# Pairing strands with a LysR substrate-binding domain

Let's begin with a glutamate. It sits on an exposed strand of the target, where its backbone can hydrogen-bond to a partner strand while its side chain reaches out for a positive charge. The target is a LysR substrate-binding domain-containing protein from Enterocloster, and its partner is a 63-residue minibinder. Nothing here is measured: every structure and every outcome is computed.

Here is the target: MARFSLPGLLQYYQESHPGISFEITTSLSSQLCKRVERRELDLAFAFGDIPFKGVKYRFASEQAYLASVKPLDMSRLSSYPYITYFKDKYTQQLIENWWAEYYLTPFPRGLVVQHGDICREMILKGLGYSFFFVRGYMADHPQYVYPLHYKDGTPLLRNTWLLCPDEPENLRPEVQSFIRAALDYSRSQSSHT

And here is our starting binder: MSRPKPRKPNEIRIIVPPEILFGAIRRGDRYRYVYRNDRGEILRFPGIRTAPDERRLDVEFER

Our glutamate is target E23. The binder's first strand runs past it, pairing with target S21 to S27 on one side and D42 to F45 on the other. Each round makes one edit to the best design so far, and only improvements carry forward.

## The outer strands and the loop after the first strand

In round one, F45W in the binder's fourth strand is expected to leave affinity about intact. The phenylalanine has no consistent partner at this stage. Tryptophan reaches target H115 and I118 as the binder repositions, but the new contacts bring no clear advantage, so phenylalanine stays.

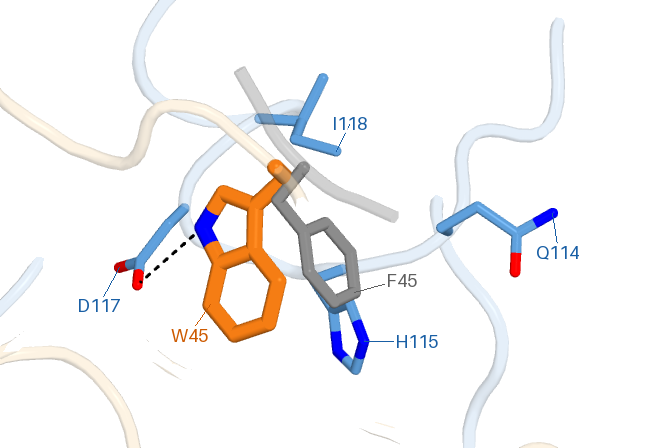
Binder F45W, with the old side chain gray, the new one orange, and target Q114, H115, D117 and I118 blue. In every panel, a dashed line is a polar contact in that particular model; the text counts only contacts that most of the models share.

If you make L57Y in the binder's fifth strand, predicted binding goes up. Leucine offers just a backbone hydrogen bond to target I24. Tyrosine keeps that bond and lays its ring against target I24 and T26, which plausibly reinforces the strand pairing. Salt bridges also appear from binder K5 to target E23 and from binder R39 to target E15. We carry Y57 forward.

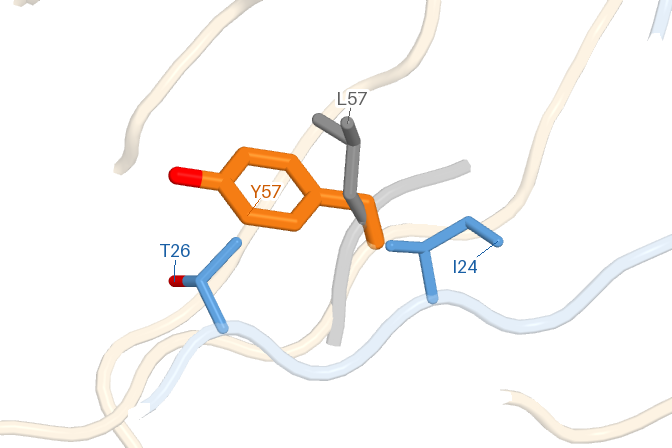
Binder L57Y beside target I24 and T26.

For E54R, on the same strand, the model expects binding to fall. The glutamate rests against target T25 and forms a salt bridge with target R35. Arginine holds neither contact, and the binder shifts, probably because a positive charge now sits where R35 had a negative partner.

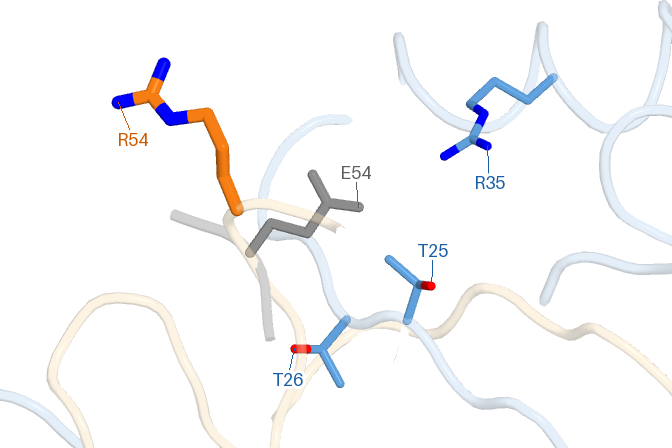
Binder E54R with target T25, T26 and R35.

The bottom line on L21W, in the loop after the binder's first strand, is poorer predicted binding. Leucine touches target L6, P7 and T26, and tryptophan adds I24. Elsewhere, though, binder R39 loses its salt bridge and binder L43 leaves target P7. The larger ring may unsettle its surroundings.

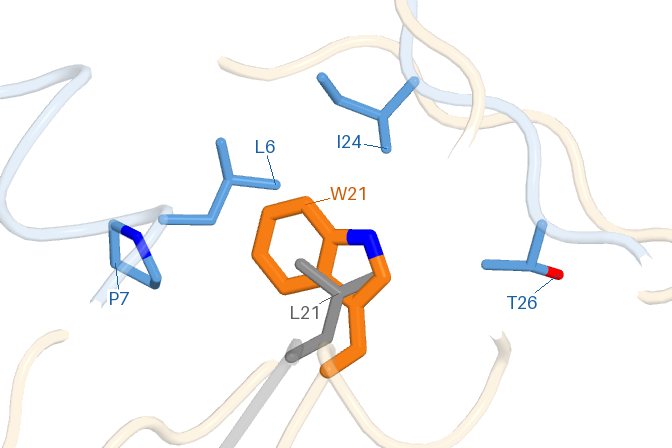
Binder L21W among target L6, P7, I24 and T26.

Swapped into the best design so far, E54D impairs modelled binding. Aspartate keeps the charge, yet trades the contacts with target T25 and R35 for a hydrogen bond to T26, and the binder moves. Taken with the arginine result, this suggests that the position needs both a negative charge and glutamate's reach.

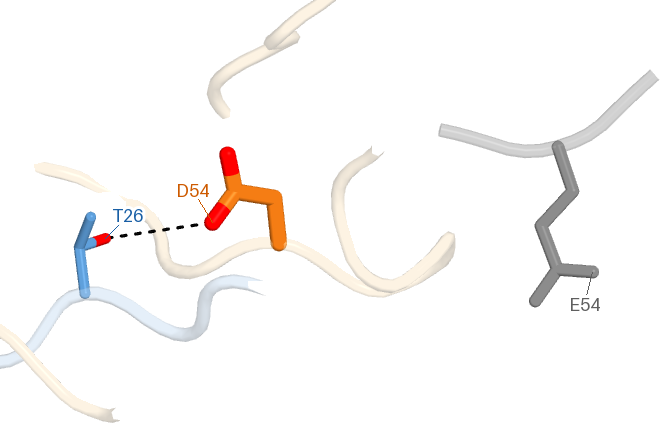
Binder E54D near target T26, with the old binder laid onto the new pose.

Computed binding after F22Y, back in the binder's loop, is about the same. Phenylalanine lies against target G136 and Y137, while tyrosine lies against D117 and Y137. Either ring seems acceptable, and we keep phenylalanine.

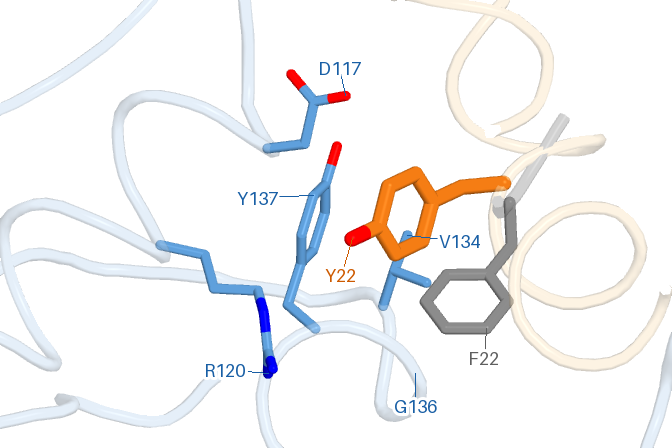
Binder F22Y with target D117, R120, V134, G136 and Y137.

In the next round, Y57R in the binder is expected to lower affinity. Tyrosine's packing on target I24 and T26 disappears, along with the backbone bond that even leucine makes. The binder shifts, and its I15 comes away from target T25 and S27. This surface appears to prefer an uncharged, largely hydrophobic side chain.

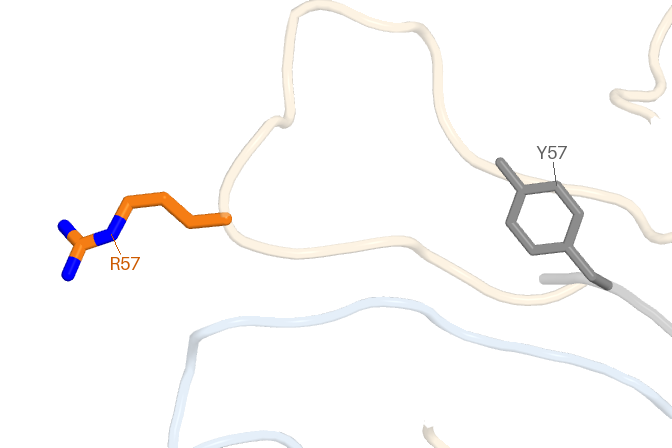
Binder Y57R, with the old binder superimposed on the new pose.

## The central strand and the face toward the helix

If you make V16F in the binder's first strand, predicted binding goes down. Valine fits against target L6, T26 and F45, with backbone bonds to T25 and S27. Phenylalanine reaches target L10 and I24 but gives up T26 and the S27 bond, and the binder sits differently. Its bulk probably pries at the strand pairing.

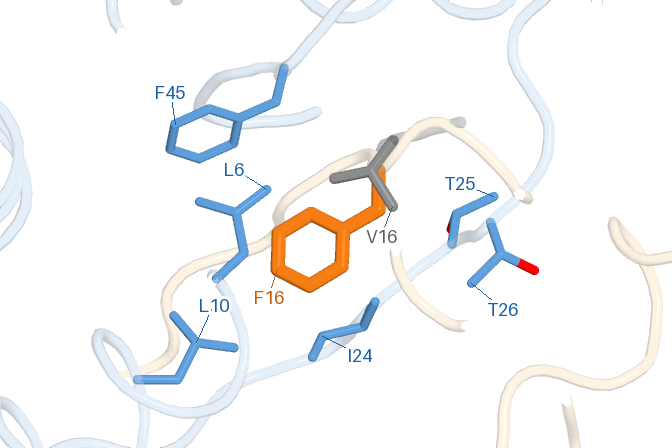
Binder V16F among target L6, L10, I24, T25, T26 and F45.

For E41N, in the binder's fourth strand, the model expects binding to rise. The glutamate sits close to another negative charge, E15 on a target helix. Asparagine only grazes target Q11 and E15, so the benefit likely comes from removing repulsion. N41 joins Y57 in the best design so far.

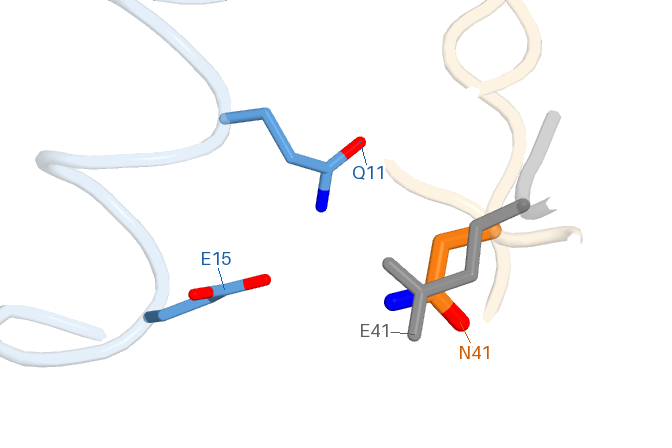
Binder E41N beside target Q11 and E15.

The bottom line on L43Q, along the same binder strand, is poorer computed binding. Leucine leans on target Q11, whereas glutamine finds no lasting contact, and binder Y35 also loses target P7 and G8. A nonpolar side chain may help seat this face against the helix.

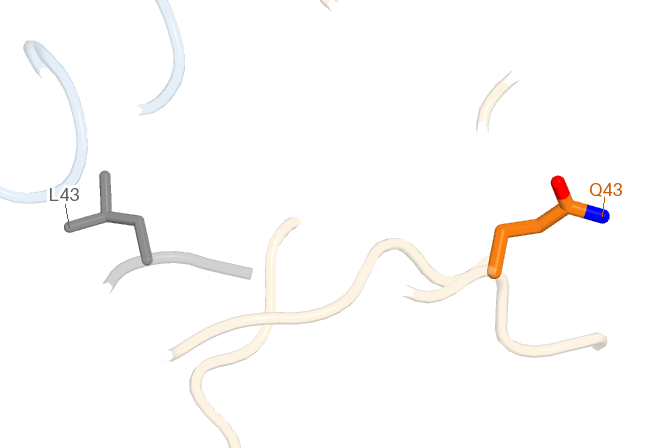
Binder L43Q, with the old binder overlaid on the new pose.

Put into the best design so far, I12Y severely impairs predicted binding. This first-strand isoleucine nestles among target I20, F22, E174 and F178, while its backbone bonds to S21 and E23. With tyrosine, the binder cannot be placed reliably, so we have no new contacts to read. A reasonable inference is that the pocket is too tight for the ring.

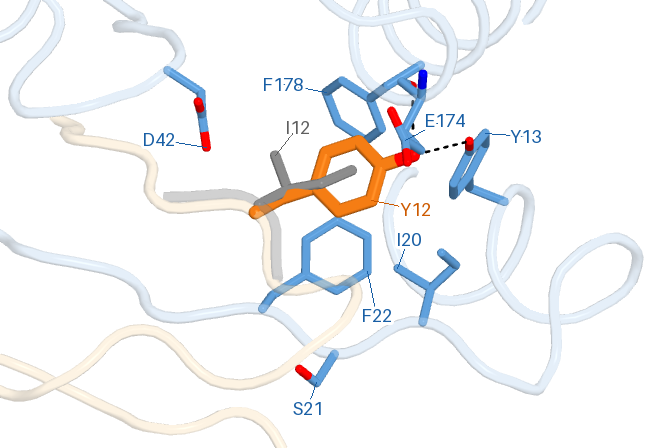
Binder I12Y with target residues including I20, S21, F22, E174 and F178.

Modelled binding after P17D, just past the binder's first strand, is weaker. Proline sits against target L32, A46 and F47. Aspartate keeps F47 and adds hydrogen bonds to target S29 and the F45 backbone, but it brings a negative charge near target D88. Repulsion and lost nonpolar contact may outweigh the new bonds.

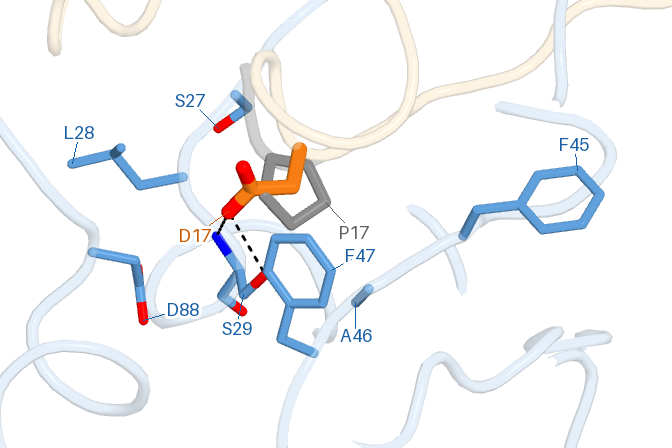
Binder P17D with target residues including S29, F45, A46, F47 and D88.

## Along the target's exposed strand

R55V in the binder's fifth strand is expected to raise affinity substantially. Both residues make the same backbone bond to target T26. Elsewhere, binder I12 gains target V175 and binder P17 loses target L32, so the contacts hardly explain a change this large. Valine favors strand conformations and may steady the pairing. We carry V55 forward.

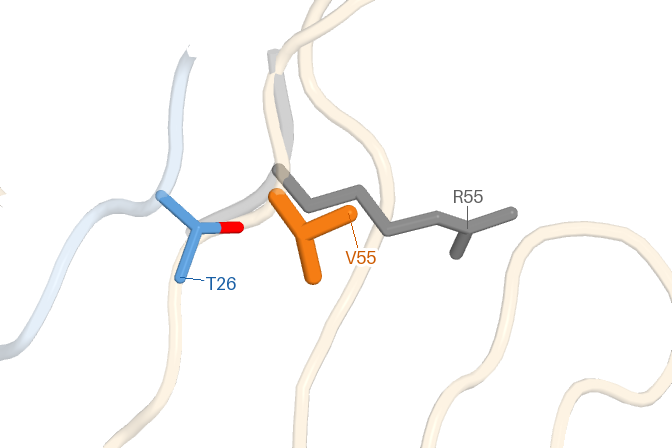
Binder R55V beside target T26.

If you make F61N in the binder's sixth strand, predicted binding goes down sharply. The ring covers target L10, Q14 and F22, where helix meets strand. Asparagine makes no persistent contact, presumably being too small and polar for that largely greasy patch.

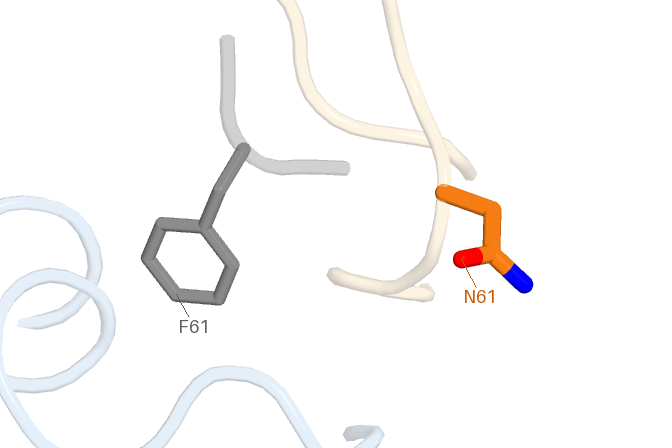
Binder F61N, with the old binder laid onto the new pose.

For D58R, in the binder's fifth strand, the model expects binding to fall. Aspartate lies near target E23, so you might expect a charge reversal to help. But arginine forms no salt bridge there and only brushes target F22, while binder I12 loses target V175 and binder Y33 loses target P7. The local contacts leave the cause unclear.

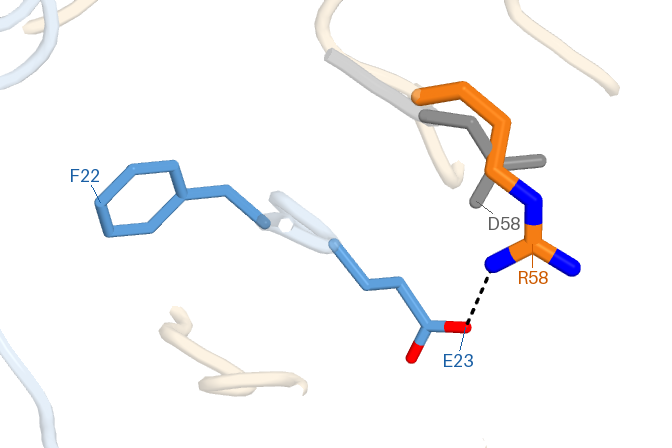
Binder D58R beside target F22 and E23.

The bottom line on I14R, in the binder's first strand, is much poorer predicted binding. Arginine keeps isoleucine's neighbors, target F22, I24, L43, F45 and F178, as well as its backbone bonds to E23 and T25. Notice that those packing partners are all hydrophobic. The likely cost is burying a charge among them.

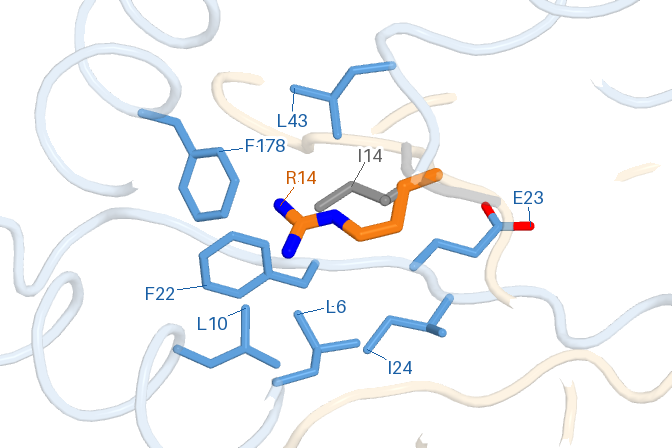
Binder I14R among target L6, L10, F22, E23, I24, L43 and F178.

## The whole interface

The best design overall combines E41N, R55V and L57Y. Its interface is modelled with confidence, and it is predicted to bind far better than the start.

Here is its sequence: MSRPKPRKPNEIRIIVPPEILFGAIRRGDRYRYVYRNDRGNILRFPGIRTAPDEVRYDVEFER

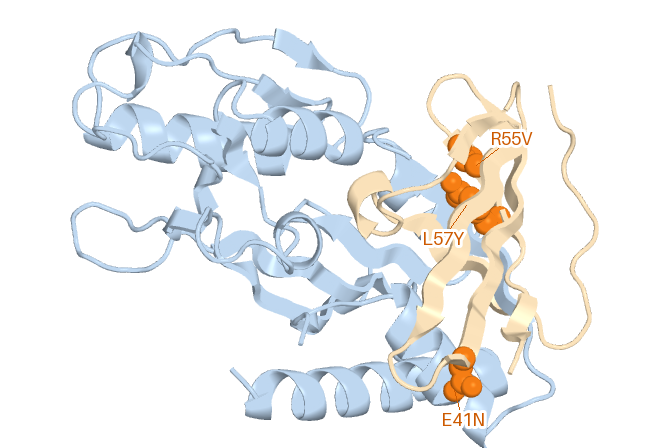
The whole final complex, with the target pale blue, the binder pale orange, and the side chains that differ from the start as orange spheres.

So what does this target want? The predictions favor a binder strand paired on both edges, with compact hydrophobic side chains at I12, I14 and V16, followed by proline at 17. They favor a second paired stretch with glutamate at 54 to reach target R35, valine at 55, and tyrosine at 57 to cover target I24 and T26. Toward the target's helix, they prefer leucine at binder position 43, phenylalanine at 61, and a neutral residue at 41, near target E15. Binder positions 22 and 45 tolerate the aromatic swaps tried.

The same predictions argue against bigger rings at binder positions 12, 16 and 21, against charge at 14, 17 and 57, and against arginine at 54 or 58. Above all, they favor keeping binder positions 12, 14 and 61 nonpolar and sized to the target surfaces they cover.